# Shaping a nanobody interface against a DUF4102 domain

The target is a DUF4102 domain-containing protein from Pseudomonadota, possibly a single domain of it: MKFDARRAKLLQPQQHIAFDDFPGLRLEATATRRTWTYRYRSPLDGHMRQIKLGDWPAMPLAAAVVKWETKRGIRDTGEEALSH

The starting binder is a nanobody (VHH) of 113 residues: DVQLQASGGGSVQAGGSLRLSCVASQNLDTSYSLGWYRQVPGSQRERVALIVKDIITYAGSVEGRFTISRDNAKNSIYLQMNNLKPEDSAVYYCRARGGRIYWGQGTQVTVSS

Computed backbone of the complex, before any changes:
Amino acid sequence: MKFDARRAKLLQPQQHIAFDDFPGLRLEATATRRTWTYRYRSPLDGHMRQIKLGDWPAMPLAAAVVKWETKRGIRDTGEEALSH
Amino acid sequence: DVQLQASGGGSVQAGGSLRLSCVASQNLDTSYSLGWYRQVPGSQRERVALIVKDIITYAGSVEGRFTISRDNAKNSIYLQMNNLKPEDSAVYYCRARGGRIYWGQGTQVTVSS
């Protein structure tokens, strides 16, 4: 896994960066924004879910990984059980 | 279940150093996130340092003074605390998170001015 600010700046709309070490963490691009998202398959119903963690560069990779770790832990321990 | 045993706390004067240790009852492979948290009475437990894969992060109040590390051969996690300040006084807990969250029993750090 190697993140590079130049790669993030050069992302085109509808492209993303994925991270093998942080499954489901992505940096996604629109024309004007770079957004950290967490995408996962719900253990409750099998549907894909996606949540916004923050925006790059205000949120650097390390902060995104902390949020990813928190959200992944909640998903694994029962937050999804409460949703349906 | 993973059991975590924390040690190394104590009393020290401001500017001093302490090294906390946390030993796990089993191997903690790279799928575990590993960290140190601290709590003063009346406050919520706060993150001090966290390792997730090759990413290490610190609370802003300790950055440059504290260093988290691990020794996989000894199933151990460490927190080197340098240039300690009275506001660092707290109970320190190690945490391992895999499918579940596991906490150590805490070790008191007291920094006097």

Numbering runs sequentially along each chain and follows no antibody scheme. The site is a helical stretch of the target from A62 to T77, together with loop residues D21 and F22. At the outset, the binder's CDR2 (V52, K53, I55 and T57) covers target D21, F22, A62, V65 and V66. Binder S33 in CDR1 hydrogen-bonds to target E69, while R95 and R97 in CDR3 form salt bridges with it.

All structures and outcomes here are model predictions, untested by experiment. Each trial applies its swaps to the current lead, initially the starting binder.

## Trial 1

Relative to the current lead, K53->R/G98->Y/G99->R is predicted to leave the association with the target essentially unaltered. Binder R53 keeps the lysine's contacts with target D21 and F22 and adds a salt bridge to D21. In CDR3, Y98 only grazes target R72 and D76, and R99 only grazes D76. The new salt bridge brings no evident net benefit, and the swaps are not kept.

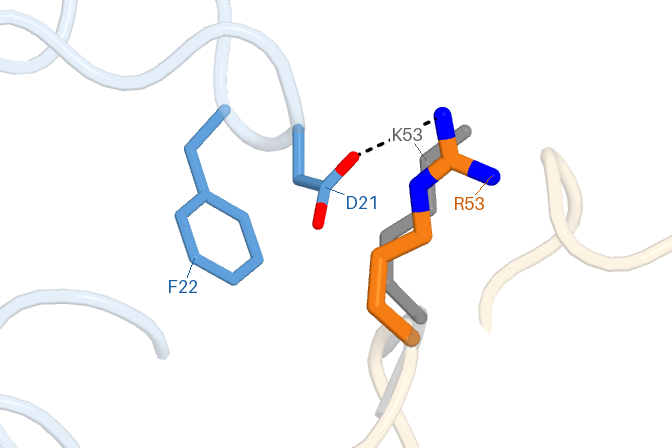
K53->R beside target D21 and F22, with the old side chain gray, the new one orange and target residues blue. In every panel, a dashed line is a polar contact in that particular model; only those that persist from model to model count as bonds in the text.

## Trial 2

Computationally, the binder carrying L50->D/K53->H binds very unfavorably compared with the current lead, which stays. The model cannot place it reliably, so any explanation is inferred from the old contacts. Binder L50 lies at the edge of target V66 and E69, where an aspartate would bring like charges together. Histidine at 53, shorter and mostly neutral, may also suit target D21 less well than lysine.

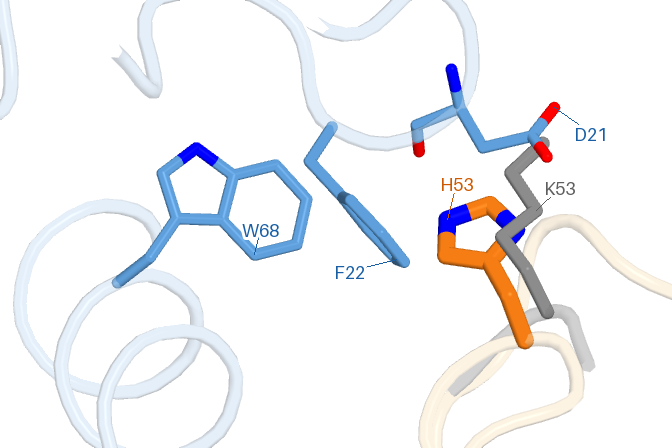
K53->H with target D21, F22 and W68.

## Trial 3

After I55->S/R97->S/G99->M, the binder is predicted to show a large loss in affinity relative to the current lead, and the swaps are discarded. No dependable binding mode emerges. Serine can replace neither the nonpolar contact of binder I55 with target F22, A62 and V65 nor the salt bridge from binder R97 to target E69. Either loss could matter, whereas binder G99 has little contact to lose.

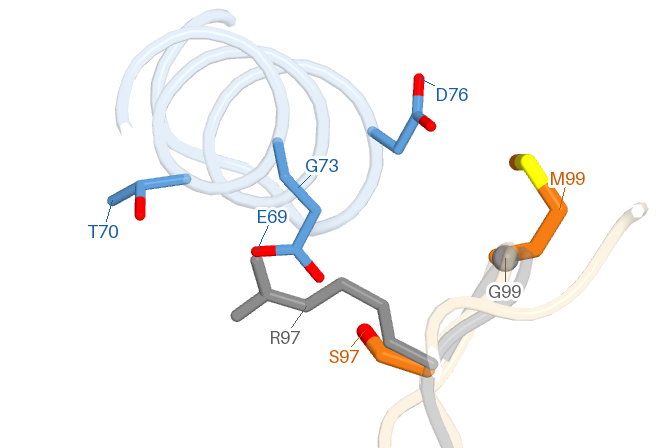
R97->S/G99->M laid onto the earlier design's pose, with target E69, T70, G73 and D76.

## Trial 4

Relative to the current lead, L50->I/T57->H/G98->Y/G99->R is predicted to strengthen the association with the target. Binder I50 now rests against target E69, which leucine only brushed, and H57 takes over the threonine's contacts with target A62 and V66. Binder Y98 and R99 remain marginal, and R97 loses contact with target G73.

Both CDR3 swaps appeared in trial 1 without a net gain, which points tentatively to a closer fit of CDR2 against the helix. All four are carried forward in the new lead.

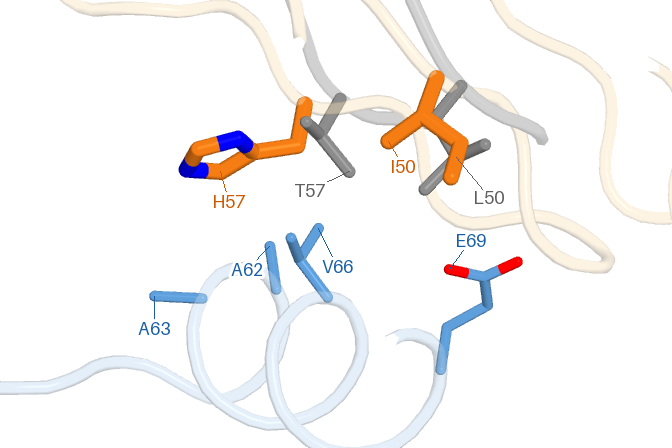
T57->H/L50->I with target A62, A63, V66 and E69.

## Trial 5

Computationally, the binder carrying I50->P/R97->K binds far less favorably than the current lead, and it is set aside with its placement unresolved. Proline removes a backbone hydrogen-bond donor and may distort the binder strand facing target E69. Lysine preserves the charge at 97 but lacks the broad guanidinium group of arginine, which engages the same glutamate. The two effects cannot be separated.

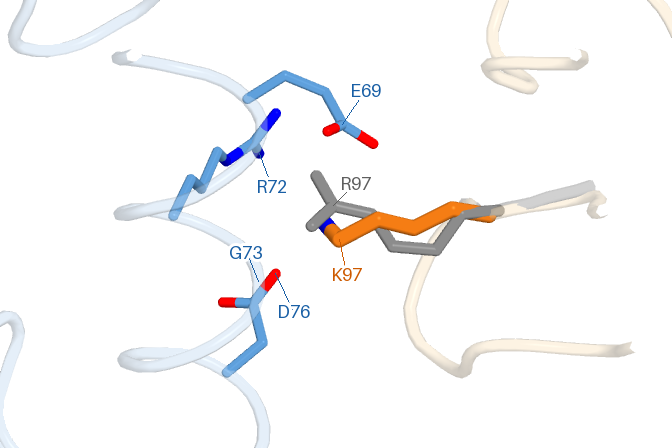
R97->K laid onto the earlier design's pose, with target E69, R72, G73 and D76.

## Trial 6

After I50->A/H57->K/R99->N, the binder is expected to show a steep loss in affinity relative to the current lead, which is retained. The model finds no convincing complex. Alanine at 50 is probably too small to preserve contact with target E69, and lysine at 57 would bring a flexible, charged chain to the nonpolar target residues A62 and V66. Binder R99 has little direct contact to give up.

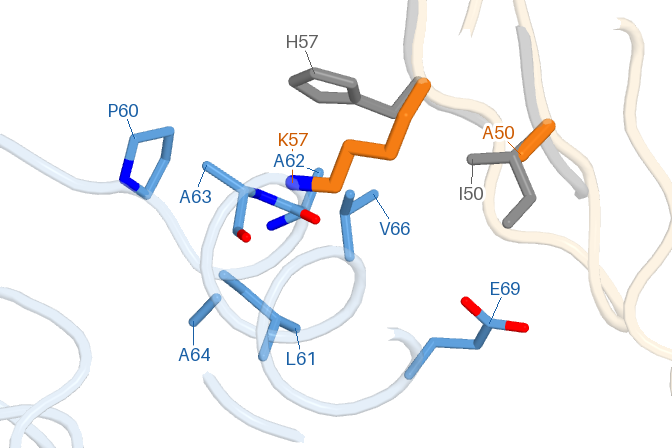
H57->K/I50->A laid onto the earlier design's pose, with target residues including A62, V66 and E69.

## Trial 7

Relative to the current lead, K53->R/R100->S is predicted to make no appreciable difference to the association. Arginine at binder position 53 lies against target D21 and F22 as lysine does, this time without a salt bridge. Neither residue at position 100 touches the target consistently. Both swaps appear tolerated, but the lead is unchanged.

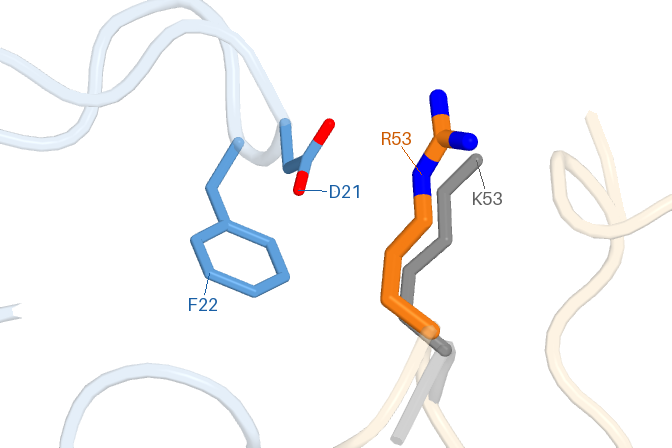
K53->R with target D21 and F22.

## Trial 8

Computationally, the binder carrying I50->L/R97->H binds favorably compared with the current lead, and it becomes the new lead. Binder R97 forms a salt bridge with target E69 but also sits close to the like-charged target R72. H97 instead hydrogen-bonds to both E69 and D76 and lies against R72. A mostly neutral ring plausibly suits this mixed-charge surface, serving the acids without repelling the arginine.

The restored binder L50 now reaches target V66 as well as E69. Elsewhere, binder R47 and K53 gain salt bridges to target E69 and D21, respectively, and binder I101 meets target G73. Binder S33 loses its hydrogen bond to E69, and H57 its contact with target A62. With so much rearranged, neither swap can take sole credit.

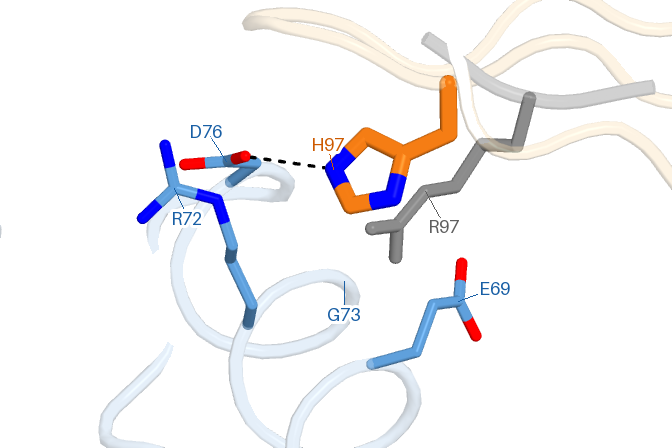
R97->H with target E69, R72, G73 and D76.

## Trial 9

After L50->I/V52->L/R99->P/I101->K, the binder is predicted to show a large loss in affinity relative to the current lead. It has no trustworthy placement and is dropped. Binder V52 nestles among target F22, V65 and E69, where leucine may be too bulky. Proline could reshape CDR3, and lysine at 101 replaces a nonpolar contact with target G73. I50 belonged to an earlier lead, making it a less obvious cause.

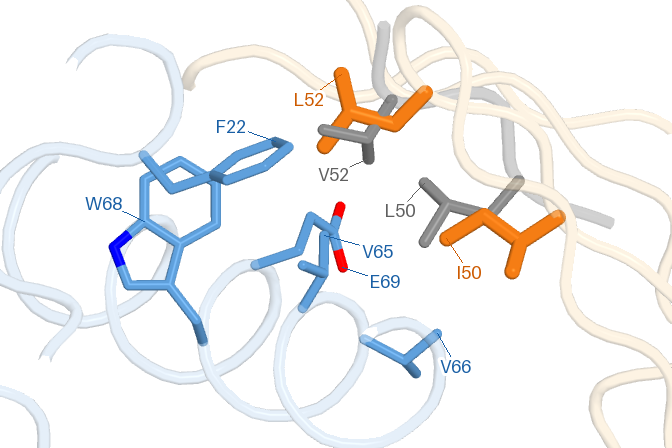
V52->L/L50->I with target F22, V65, V66, W68 and E69.

## Trial 10

Relative to the current lead, H97->Q/Y98->N is predicted to weaken the association greatly, and neither swap is kept. Binder Q97 merely skims target E69, R72 and G73, giving up the histidine's hydrogen bonds to E69 and D76. Binder N98 gains a backbone hydrogen bond to R72, and S33 regains its bond to E69, but these do not compensate. The likely lesson is that position 97 needs suitable geometry as well as polarity.

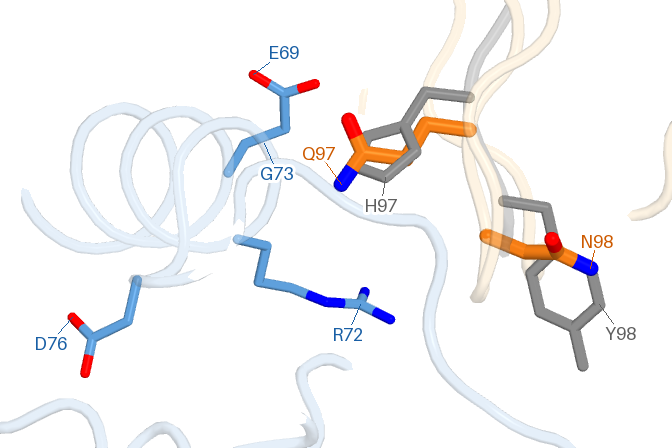
H97->Q/Y98->N with target E69, R72, G73 and D76.

## Trial 11

Computationally, the binder carrying K53->S/I55->L/H57->N/H97->S binds much less favorably than the current lead, which stands. Its position on the target is uncertain. The serines remove the binder's charge facing target D21 and its ring spanning target E69 and D76. The swaps at 55 and 57 also reshape the surface covering target A62, V65 and V66, so the loss cannot be traced to one position.

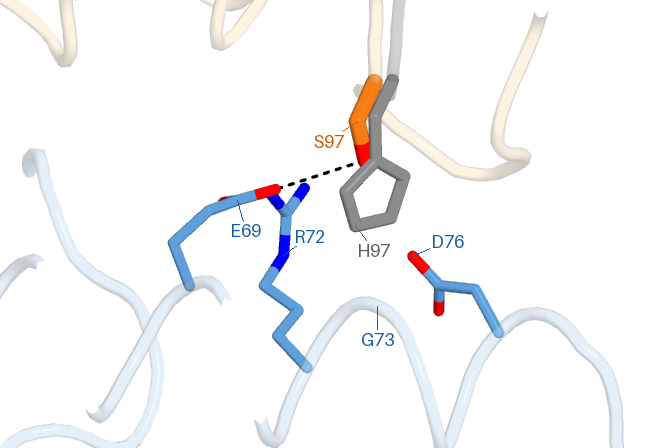
H97->S with target E69, R72, G73 and D76.

## Trial 12

After L50->I/K53->Y/R95->N/H97->Q, the binder is expected to show a severe loss in affinity relative to the current lead, and it goes no further. No reliable complex is obtained. Tyrosine at 53 and asparagine at 95 cannot form the salt bridges to target D21 and E69, while glutamine at 97 made little contact in trial 10. Together they probably leave the target's acidic groups poorly partnered.

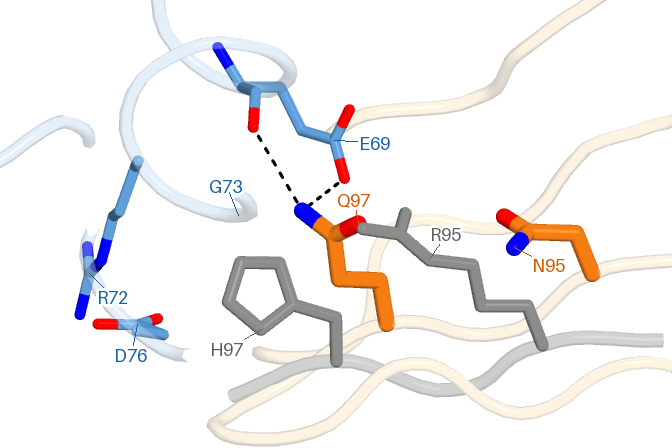
H97->Q/R95->N with target E69, R72, G73 and D76.

## Trial 13

Relative to the current lead, L50->P/Y98->L is predicted to weaken the association sharply, so the lead remains. The model settles on no clear orientation. Binder Y98 is peripheral, whereas L50 sits against target V66 and E69. As in trial 5, proline is a plausible cause, although a change in the CDR3 conformation cannot be excluded.

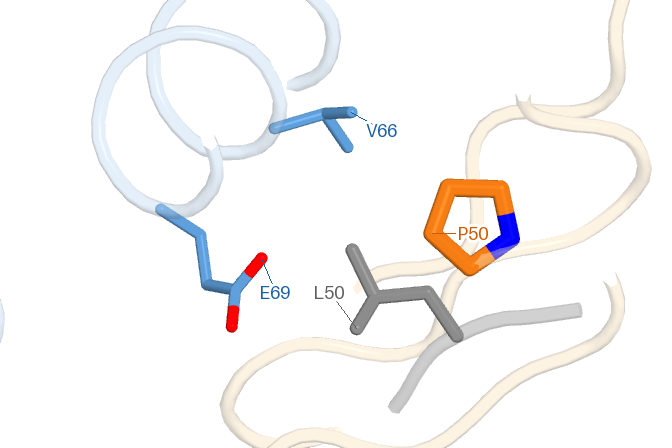
L50->P with target V66 and E69.

## Trial 14

Computationally, the binder carrying L50->N/I55->W binds very unfavorably compared with the current lead, and it is rejected without a credible placement. Asparagine at 50 offers a polar amide to the hydrophobic target V66. Tryptophan at 55 is nonpolar but may be too large for the space that isoleucine fills beside target A62 and V65.

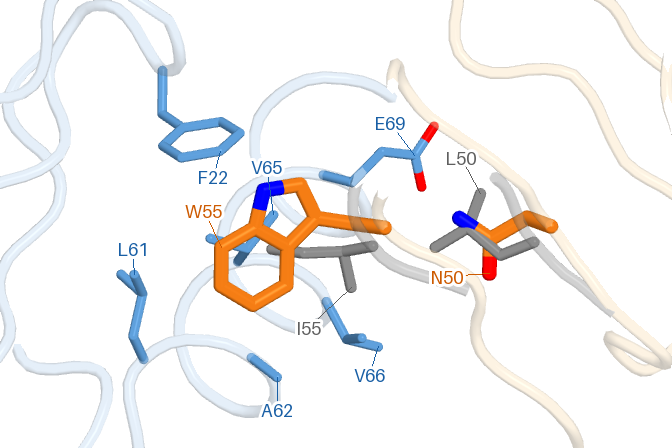
I55->W/L50->N laid onto the earlier design's pose, with target residues including F22, A62, V65, V66 and E69.

## Trial 15

After S33->L/L50->I/Y98->L/I101->R, the binder is predicted to show a large loss in affinity relative to the current lead, and the swaps are abandoned. The arrangement of the complex is left in doubt. Leucine at 33 may crowd target E69 and cannot hydrogen-bond as serine can. Arginine at 101, like lysine in trial 9, puts a long, charged chain where isoleucine meets target G73.

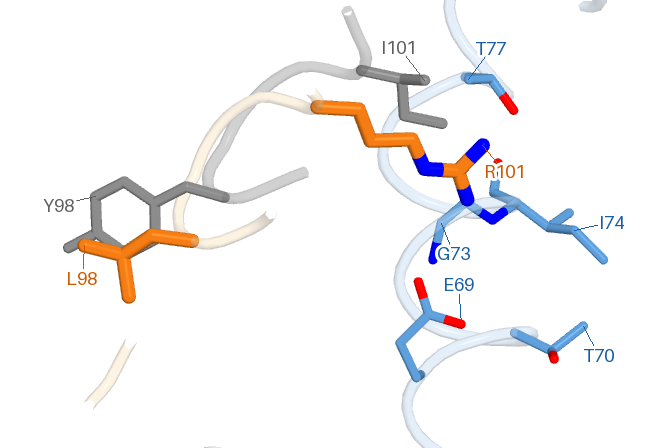
I101->R/Y98->L with target E69, T70, G73, I74 and T77.

## Trial 16

Relative to the current lead, S33->N/K53->R/R95->H/H97->W is predicted to weaken the association drastically, and the lead is kept. The model again fails to seat the binder. Arginine at 53 was tolerated earlier, so suspicion falls on the swaps around target E69. Histidine at 95 probably forfeits the salt bridge, tryptophan at 97 is unlikely to link target E69 and D76, and asparagine at 33 adds bulk nearby.

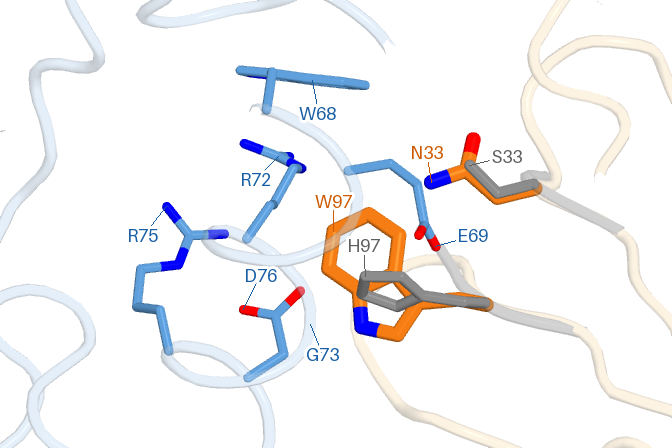
H97->W/S33->N laid onto the earlier design's pose, with target residues including E69, R72 and D76.

## Trial 17

Computationally, the binder carrying K53->R/Y98->F/R100->S binds favorably compared with the current lead, and it takes over as the lead. Binder R53 preserves the salt bridge to target D21 and the contact with F22, while S100 stays clear of the target. F98 forms a backbone hydrogen bond to target R72, which tyrosine only brushed. Binder S33 gains hydrogen bonds to target E69 and R72, although binder R47 loses its salt bridge to E69.

The swaps at 53 and 100 made no difference in trial 7, which suggests a role for Y98->F, perhaps through a slight resettling of the loops. That comparison involved a different lead, so the attribution is uncertain.

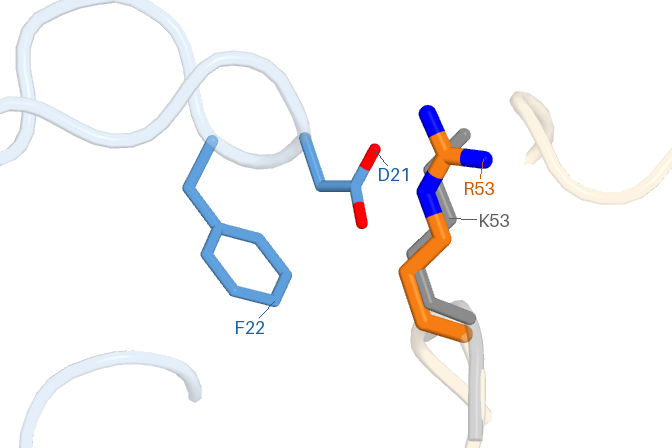
K53->R with target D21 and F22.

## Trial 18

After L50->V/V52->I/R53->Q/F98->G, the binder is expected to show a large loss in affinity relative to the current lead, and none of the swaps is retained. The shorter binder V50 no longer holds contact with target V66 or E69, and Q53 stays beside target D21 and F22 without the salt bridge. These losses may outweigh the new contacts of binder I52 with target V66 and of I101 with D76. G98 keeps the backbone hydrogen bond to target R72, so that bond does not require a ring.

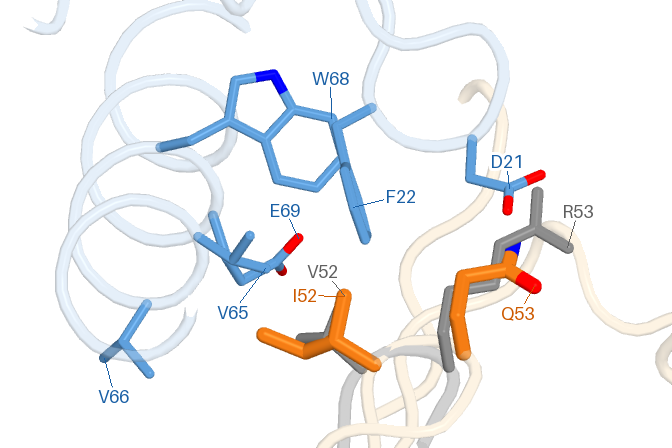
V52->I/R53->Q with target D21, F22, V65, V66, W68 and E69.

## Trial 19

Relative to the current lead, S33->G/R95->E/H97->K is predicted to weaken the association greatly, and the lead is unchanged. Binder G33 loses the hydrogen bonds to target E69 and R72, and E95 turns a salt bridge with E69 into a likely repulsion. Binder K97 forms its own salt bridge to E69 and a backbone hydrogen bond to R72, but abandons target D76. Binder S31 also gains a backbone bond to R72. However, binder V52 loses contact with target F22, V65 and E69, suggesting that the disruption extends to CDR2.

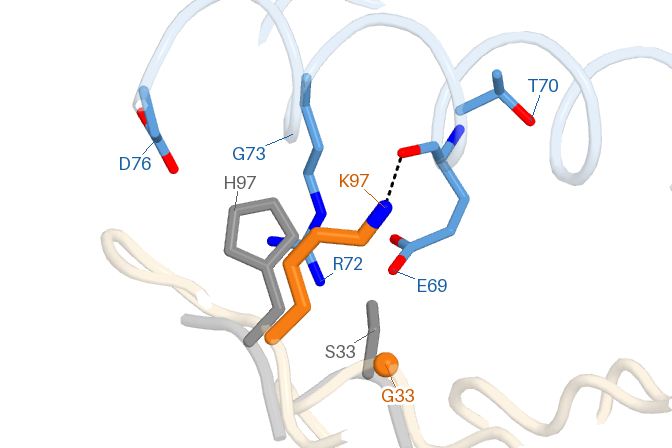
H97->K/S33->G with target E69, T70, R72, G73 and D76.

## The resulting design

The best design overall comes from trial 17: DVQLQASGGGSVQAGGSLRLSCVASQNLDTSYSLGWYRQVPGSQRERVALIVRDIIHYAGSVEGRFTISRDNAKNSIYLQMNNLKPEDSAVYYCRAHFRSIYWGQGTQVTVSS

It differs from the start by K53->R/T57->H/R97->H/G98->F/G99->R/R100->S and is predicted to bind far better. The model places its interface with confidence, including a hydrogen bond from binder framework residue R47 to target T70.

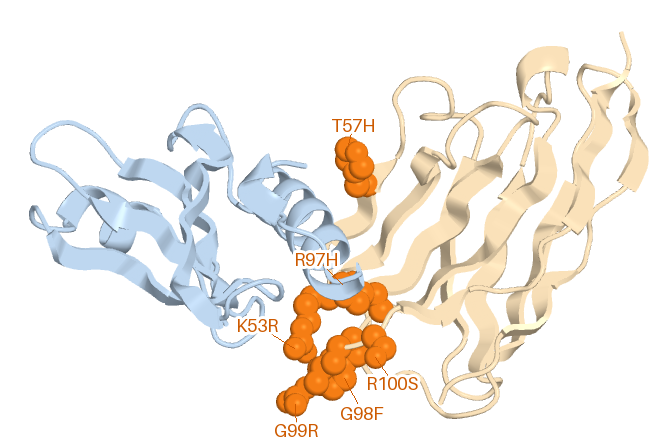
The whole final complex, with the target pale blue, the binder pale orange and side chains that differ from the start as orange spheres.

## What the target favors

The predictions favor a polar network centered on target E69. It uses a small hydroxyl side chain at binder position 33, arginine at 95 and histidine at 97, which also reaches target D76 and lies against R72. Binder F98 adds a backbone bond to R72. Beside target D21 and F22, position 53 appears to want a long, positive side chain, either lysine or arginine.

Around this network, the predictions favor nonpolar side chains of moderate size. These are leucine or isoleucine at binder position 50, valine at 52 and isoleucine at 55, which together cover target F22, A62, V65 and V66. Binder H57 also rests on V66, and I101 on G73. Positions 99 and 100 contribute little direct contact.

The predictions disfavor acidic residues near target E69, proline or short side chains at binder position 50, and charge at 101. They also argue against a large change in size at 55 and against removing the partners of target D21, E69 and D76. Because every trial combines swaps, these preferences remain inferences from the overall pattern.